# Side-chain replacements in a minibinder against a DUF4325 protein

A loop phenylalanine flanked by two glycines was the most distinctive residue of the site studied on a DUF4325 domain-containing protein from Gammaproteobacteria. Around it lay other loop residues and a helical surface rich in acidic side chains. All structures and binding effects described here were computed, not measured.

Target sequence: MTIEIDIARDFSKKPFGRNELDGKYSGKRFRDEHLLPALTASDDEILTVNLDGVERGFGSSFLEEAFAGLLRQNIGYDTLKNRLRIMTSNRDYESEIWEYIDEQNERDSA

Starting 76-residue minibinder: GLLESIDRLDNAIIAFLRDVYVSQQRIADALAAAGADPGAVEEIRRLVRRQHRDMSRLNRRIFRRLRRAARELERQ

A model of the two together, with the target as the first chain:
Amino acid sequence: MTIEIDIARDFSKKPFGRNELDGKYSGKRFRDEHLLPALTASDDEILTVNLDGVERGFGSSFLEEAFAGLLRQNIGYDTLKNRLRIMTSNRDYESEIWEYIDEQNERDSA
Amino acid sequence: GLLESIDRLDNAIIAFLRDVYVSQQRIADALAAAGADPGAVEEIRRLVRRQHRDMSRLNRRIFRRLRRAARELERQ
């Protein structure tokens, strides 16, 4: 079973910023309104997040808040490793996302 | 704090790069509407897309390092 979220289709073609102080379609909002509900509606479904189709790419604050922010909202690291998949034509985004998640997990373990 | 300042600057640069991209594409639109050679207009658009991609990628690399360094200082 796979849940798919398409950021451009389901959230915004112009995602930007960390939270509401930065703009309407922020990383915090994407996390809270899309990622968290998808991860908590089921215990074992794969969540695929499609990054392609946004107009001008992603900023680092958006990616860090949306994805590493899942750990800060008590989604487990093993849950993300087992269930979260990043679908993107730009492998640099996937690498950046997992670097942020890994860094947050290391901070939580210290 | 330092992390907040880094976020503010990163977001400002991203917004500026997006404004540059939009403005350059609007100039290309105006050239096309004025009857400029379609091949020349498309070359301009291709260069605009490349500029935006490359500058955005470099900005991300710089700010990943700035954030990492700032977080390390907070641990001290």
């Amino acid at each position: 079973m796979t849940i798919e979220i398409d950021i451009a289709r389901d959230f915004s073609k112009k995602p930007f910023g960390r939270n509401e102080l930065d703009g309407k379609y922020s990383g915090k909002r994407f996390r809270d309104e899309h990622l968290l509900p998808a991860l908590t509606a089921s215990d074992d479904e794969i969540l695929t997040v499609n990054l392609d189709g946004v107009e001008r790419g992603f900023g680092s604050s958006f990616l860090e808040e949306a994805f590493a922010g899942l750990l800060r909202q008590n989604i487990g690291y093993d849950t993300l490793k087992n269930r979260l998949r990043i679908m993107t034509s730009n492998r640099d985004y996937e690498s950046e996302i997992w670097e942020y998640i890994d860094e947050q997990n290391e901070r939580d373990s210290a | 704090g330092l992390l907040e300042s880094i976020d503010r600057l990163d977001n400002a640069i991203i917004a500026f790069l997006r404004d540059v991209y939009v403005s350059q594409q609007r100039i290309a639109d105006a050239l096309a509407a004025a009857g400029a050679d379609p091949g020349a207009v498309e070359e301009i658009r291709r260069l605009v897309r490349r500029q935006h991609r490359d500058m955005s990628r470099l900005n991300r690399r710089i700010f990943r390092r700035l954030r990492r360094a700032a977080r390390e200082l907070e641990r001290q």

The binder met the site with two helices. Each variant was compared with the parent sequence, meaning the best design at that point. Replacements always refer to the binder.

## 1. D10S/R60S

D10S/R60S gave a predicted loss. On helix 1, binder D10 had only grazed target S60 and S61, whereas R60 on helix 2 had packed against target Y93 and E96 and formed a salt bridge with E96. The variant could not be placed reliably. Serine lacks arginine's reach and charge, a plausible cause, although D10S may have contributed.

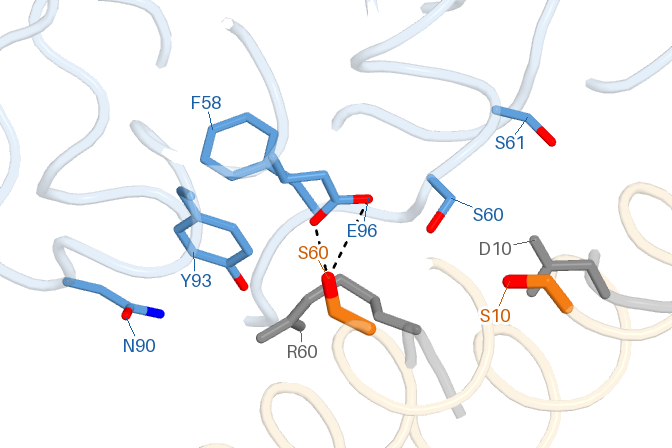
R60S and D10S near target S60, S61, Y93 and E96, with old side chains gray, new ones orange and target residues blue. Only one of the repeated predictions is pictured each time, with dashes for its possible hydrogen bonds; a bond that most other predictions lack is treated as absent in the text.

## 2. D7S/R18H/R67Y/R71T

A large predicted loss followed D7S/R18H/R67Y/R71T. Binder D7 had formed a salt bridge with target R18, and binder R18 had hydrogen-bonded to the target backbone at P15 and G57. Binder R71 had paired with target E64 and E103. Removing these partners may have outweighed any relief from taking binder R67 and R71 away from target arginines, but no dependable complex emerged to show this.

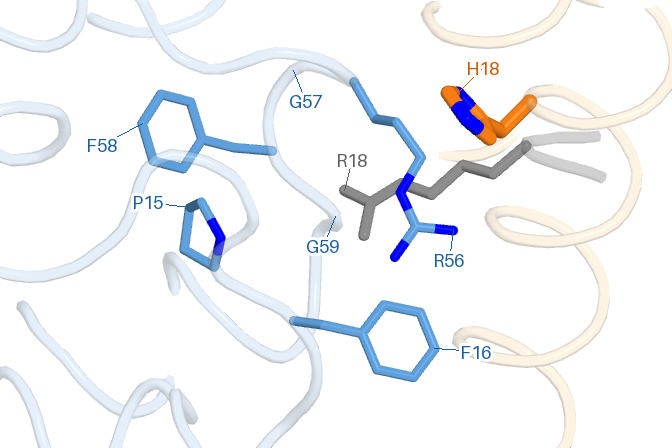
R18H beside target P15, F16, R56 and G57.

## 3. N11Q/I14F/R18L/Y21F

N11Q/I14F/R18L/Y21F, all on helix 1, produced a predicted gain. Binder Q11 kept asparagine's contacts with target F16 and D22, packed against S61 instead of hydrogen-bonding to it, and reached the backbone of target R18. Binder F14 added target F58 to the F16 and G59 packing that isoleucine had made. Glycines leave a loop backbone exposed, which can suit a flat ring.

Binder L18 gave up arginine's backbone hydrogen bonds but still packed against target R56, now without a like charge, while binder F21 lost steady contact. Elsewhere, binder R60 gained a hydrogen bond to the target F58 backbone. Better packing and less repulsion were plausible causes, though no replacement was isolated. This variant became the parent sequence.

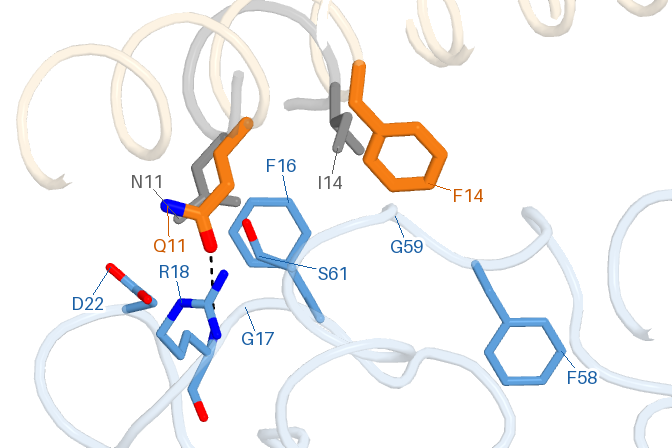
N11Q and I14F among target F16, R18, D22, F58, G59 and S61.

## 4. F14Y/R60F/R64M/R71V

With F14Y/R60F/R64M/R71V, the predicted loss was large. Binder R60, R64 and R71 had formed salt bridges with target E96, E99 and E64, which nonpolar side chains cannot do. Tyrosine also added a hydroxyl to the ring lying against target F16, F58 and G59. The binding geometry became uncertain, and the effects could not be separated.

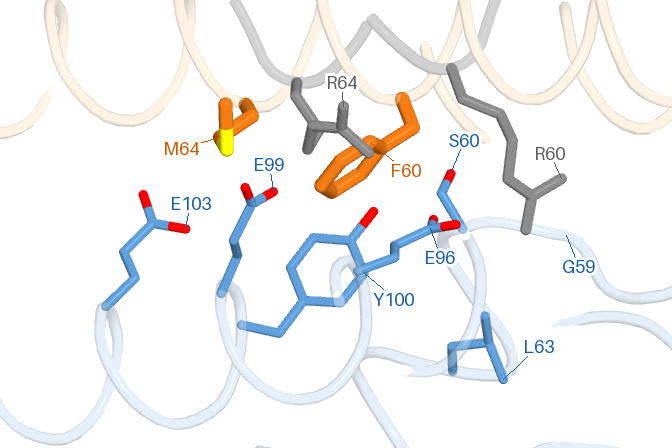
R60F and R64M facing target E96, E99 and Y100.

## 5. L18R/N59L

L18R/N59L resulted in a large predicted loss. Binder L18 had packed against target R56, while binder N59 had no steady partner. Restoring arginine may have renewed the repulsion with target R56, but the variant had no trustworthy placement, and an effect of N59L could not be excluded.

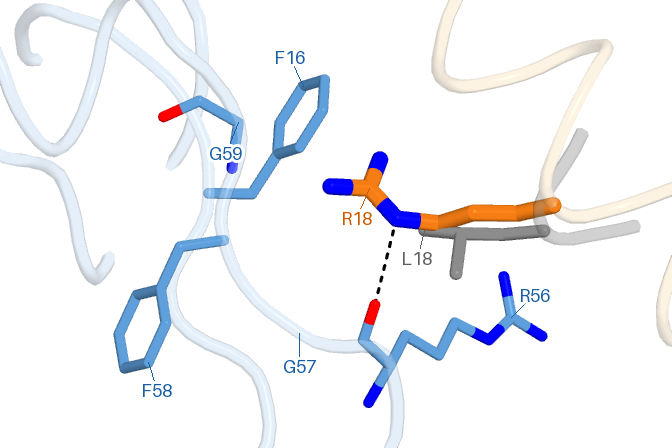
L18R next to target F16, R56 and G57.

## 6. D10S/R68W

D10S/R68W also brought a large predicted loss. Binder D10 had only brushed target S60, but binder R68 had formed a salt bridge with target E103. A bulky, neutral tryptophan probably suited that acidic patch poorly. The complex was left unresolved, however, and D10S had appeared in an earlier loss as well.

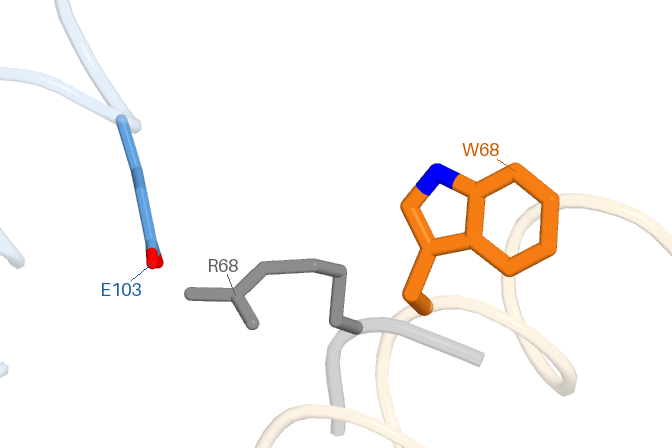
R68W beside target E103.

## 7. R60L

R60L alone caused a large predicted loss. Binder R60 had hydrogen-bonded to the target F58 backbone, packed against G59, Y93 and E96, and paired with the charge of E96. Leucine can pack but offers neither polar interaction, and no reliable binding mode remained. Hydrophobic bulk was apparently not enough here.

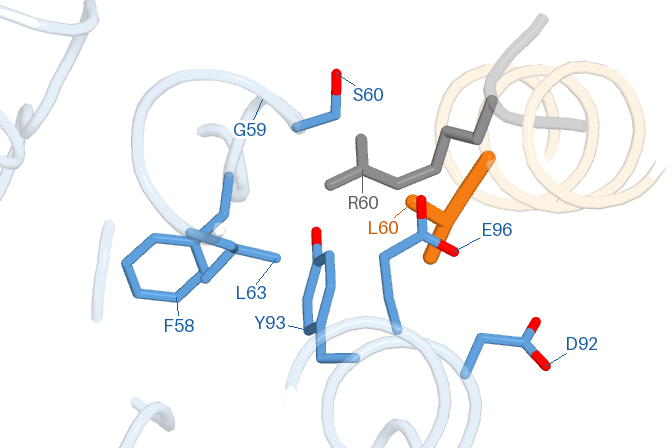
R60L among target F58, G59, Y93 and E96.

## 8. Q11Y

The single replacement Q11Y led to a large predicted loss. Binder Q11 had packed against target F16 and S61 while hydrogen-bonding to target D22 and the R18 backbone. The variant's position on the target was uncertain. A rigid ring probably could not fit where the slender amide had met these polar groups.

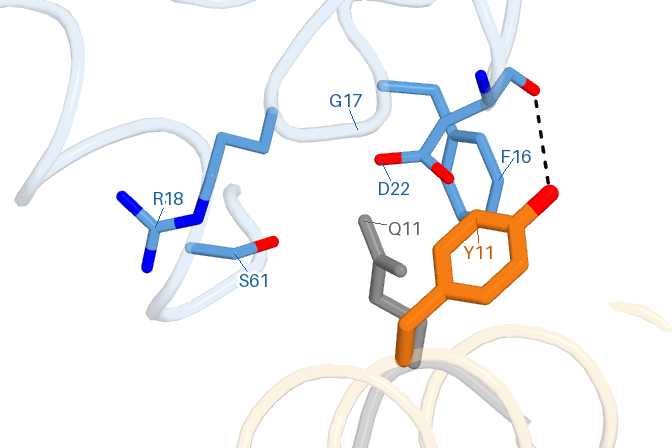
Q11Y near target F16, R18, D22 and S61.

## 9. R60Q/R64D

For R60Q/R64D, a large loss was predicted. Both binder arginines had formed salt bridges with target E96, and R64 had also engaged target E99 and Y100. Glutamine removed one positive charge and aspartate reversed the other, which would be expected to repel the glutamates. No convincing complex was obtained.

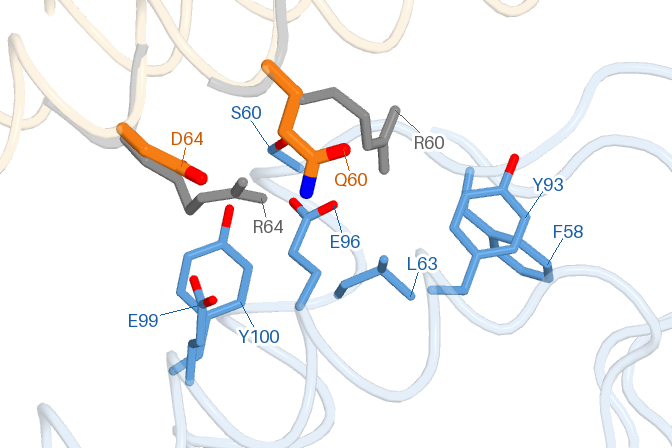
R60Q and R64D near target E96, E99 and Y100, with the variant laid onto the earlier design's pose.

## 10. D7S/F14R/L18A/R57E

D7S/F14R/L18A/R57E gave a large predicted loss. Binder D7 had paired with target R18, and binder R57 with target D92, which would now face a like charge. Arginine replaced the ring packed against target F16 and F58, and alanine shortened the side chain resting on target R56. Any of these could have accounted for the lack of a well-defined complex.

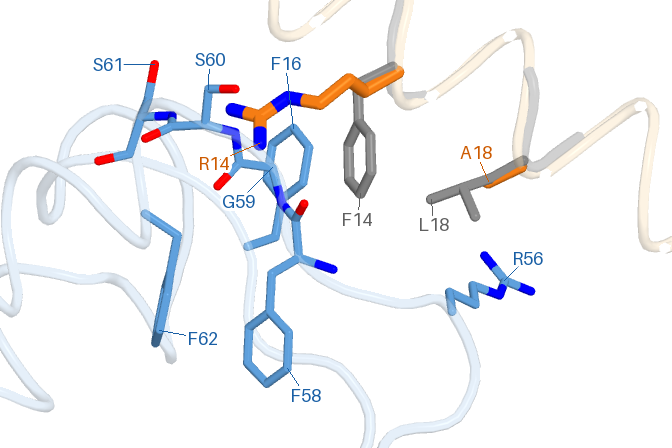
F14R and L18A near target F16, R56, F58 and G59, with the variant superimposed on the earlier design's pose.

## 11. D7Y/F14Q

A large loss was predicted for D7Y/F14Q. Binder D7 had formed a salt bridge with target R18 and a hydrogen bond with target S61, and binder F14 had covered the target's loop phenylalanines. The variant lacked both the charge and that nonpolar face. Either absence might explain why it could not be positioned reliably.

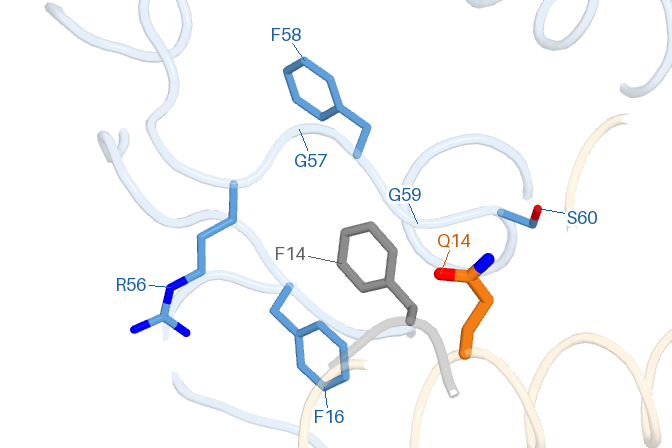
F14Q against target F16, F58 and G59.

## 12. R60T

R60T produced a predicted loss, though a smaller one than R60L. Threonine is polar, but short and neutral, so it was unlikely to span the target F58 backbone and E96 as binder R60 had. The placement was again uncertain. Together, the two single replacements suggested a need for arginine's reach and charge.

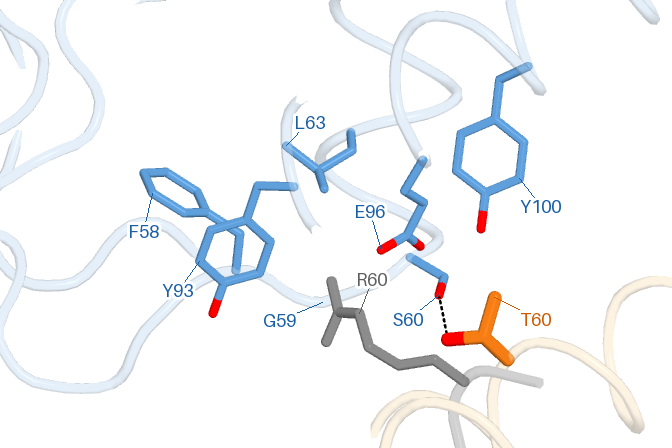
R60T near target F58, Y93 and E96.

## 13. V22D

V22D yielded a large predicted gain. On helix 1, binder V22 had scarcely reached target R56, whereas aspartate formed a salt bridge with it. Binder F21 now packed against that arginine, binder H52 hydrogen-bonded to its backbone, and binder L18 gained contact with target F16. The new charge pair appeared to settle this edge of the interface, even though binder R68 lost its salt bridge with target E103. The replacement was carried into the parent sequence.

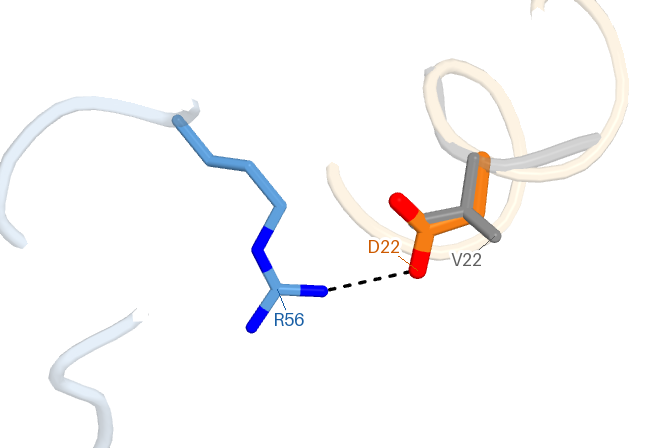
V22D beside target R56, with the old binder laid onto the new pose.

## 14. D7A/F14Y/R60K/R67K

D7A/F14Y/R60K/R67K brought a large predicted loss. Alanine removed the charge that binder D7 had presented to target R18, and tyrosine again added a hydroxyl against the loops. The lysines stayed positive but lacked the guanidinium groups of binder R60 and R67, which had hydrogen-bonded to the target F58 backbone and Y100, respectively. With no dependable structure and several replacements, lysine itself could not be judged.

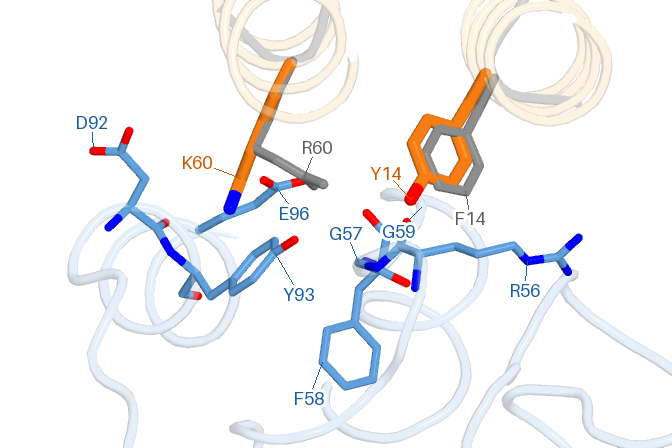
R60K and F14Y near target F58, G59, Y93 and E96, with the variant placed on the earlier design's pose.

## 15. Q11M/F14L/R60Y/R68N

The predicted loss from Q11M/F14L/R60Y/R68N was large. Binder Q11 had hydrogen-bonded to target S61, F14 had packed across the target loops, and R60 and R68 had paired with target E96 and E99. The replacements removed an amide, a ring at the loops and two positive charges. Their separate contributions were unknown, and the complex was poorly defined.

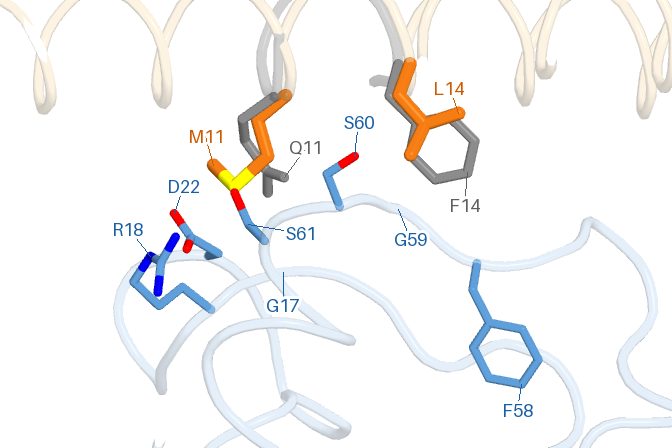
Q11M and F14L near target D22, F58, G59 and S61.

## 16. L18W

L18W gave a predicted loss. Like leucine, tryptophan packed against target F16 and R56, and it also reached target K14. Elsewhere, binder Q11 and R64 lost hydrogen bonds to target S61 and S95, and binder R67 moved close to the like charge of target R18. The larger ring may have shifted the binder enough to cancel the benefit of its extra packing.

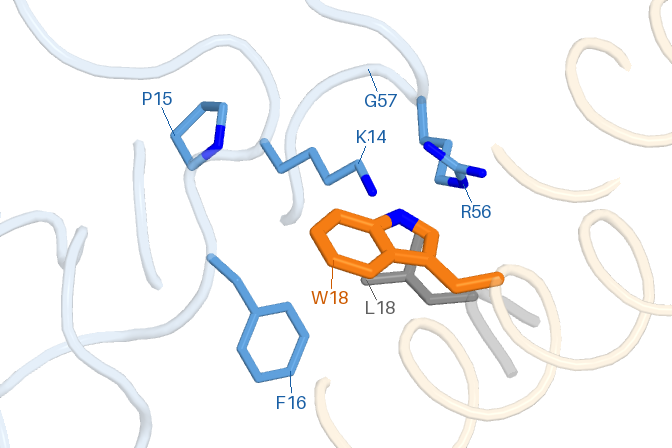
L18W against target K14, F16 and R56.

## 17. R67M

A predicted gain came from R67M. On helix 2, binder R67 had hydrogen-bonded to target Y100, while methionine made no steady contact. Binder R8 gained a salt bridge with target D22 and binder F63 packed against target S60, although binder R60 lost its hydrogen bond to the target F58 backbone and binder Q11 traded contacts. Removing a charge that had approached target R18 in some earlier models may have helped, but the contacts did not establish this. The variant became the parent sequence.

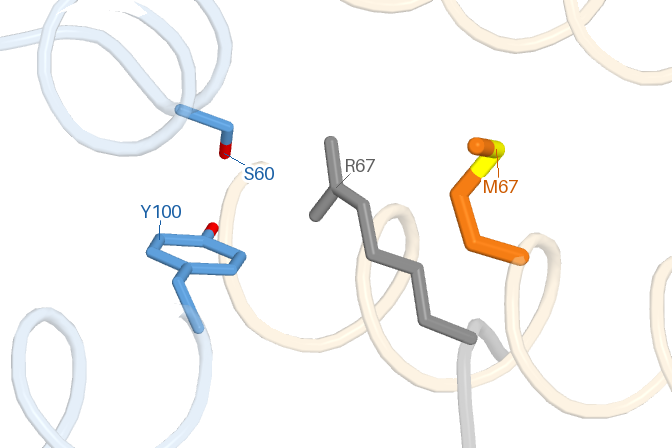
R67M near target S60 and Y100.

## 18. R53H/R65N

R53H/R65N resulted in a predicted gain. Neither arginine, both on helix 2, had a steady target partner. Binder H53 lightly touched target N90, and binder N65 remained out of contact. Elsewhere, binder F21 gained packing against target E55, and binder Q11 lost its hydrogen bond to the target R18 backbone. These small shifts did not explain the outcome. Both replacements were kept.

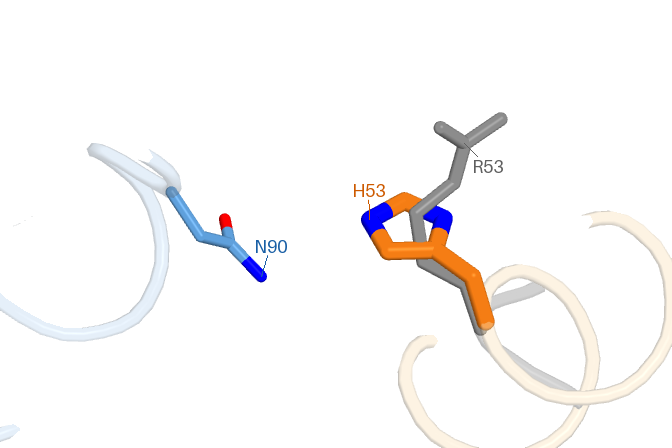
R53H beside target N90.

## The final design

The best design carried N11Q/I14F/R18L/Y21F/V22D/R53H/R65N/R67M. It showed a large predicted gain over the start and a confidently modelled interface.

Final sequence: GLLESIDRLDQAIFAFLLDVFDSQQRIADALAAAGADPGAVEEIRRLVRRQHHDMSRLNRRIFRNLMRAARELERQ

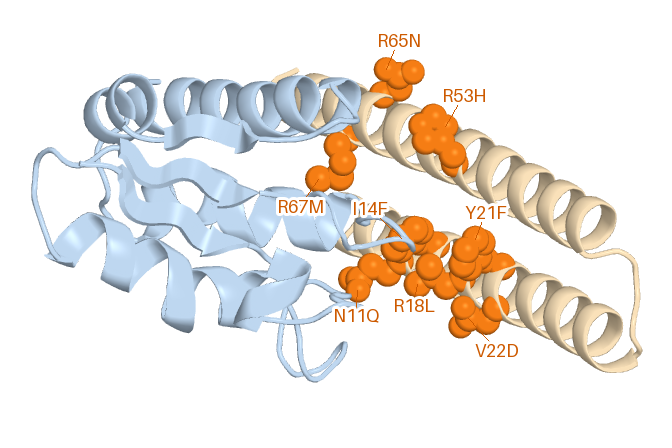
The whole final complex, with the target pale blue, the binder pale orange and side chains that differ from the start as orange spheres.

## What the predictions favored

Against the target loops, the predictions favored nonpolar packing bordered by polar partners. On binder helix 1, F14 lay against target F16, F58 and G59, and L18 fitted against target F16 and R56. Aspartate at binder position 22 paired with target R56, the clearest single improvement, with binder F21 and H52 alongside. Binder D7 met target R18, while binder R8 and the amide of Q11 met target D22.

Against the acidic helical surface, the predictions favored long, positive side chains on binder helix 2: R57 for target D92, R60 for Y93 and E96, R64 for E96, E99 and Y100, and R68 for E99 and E103. The evidence was strongest for R60, since the others were replaced only in combination.

The replacements to avoid were leucine or threonine at binder position 60, tyrosine at 11 and tryptophan at 18, and probably any that set a like charge beside target R56 or the glutamates. Arginine was not favored everywhere: where it had no acidic partner, at binder position 67 and jointly at 53 and 65, replacing it improved predicted binding.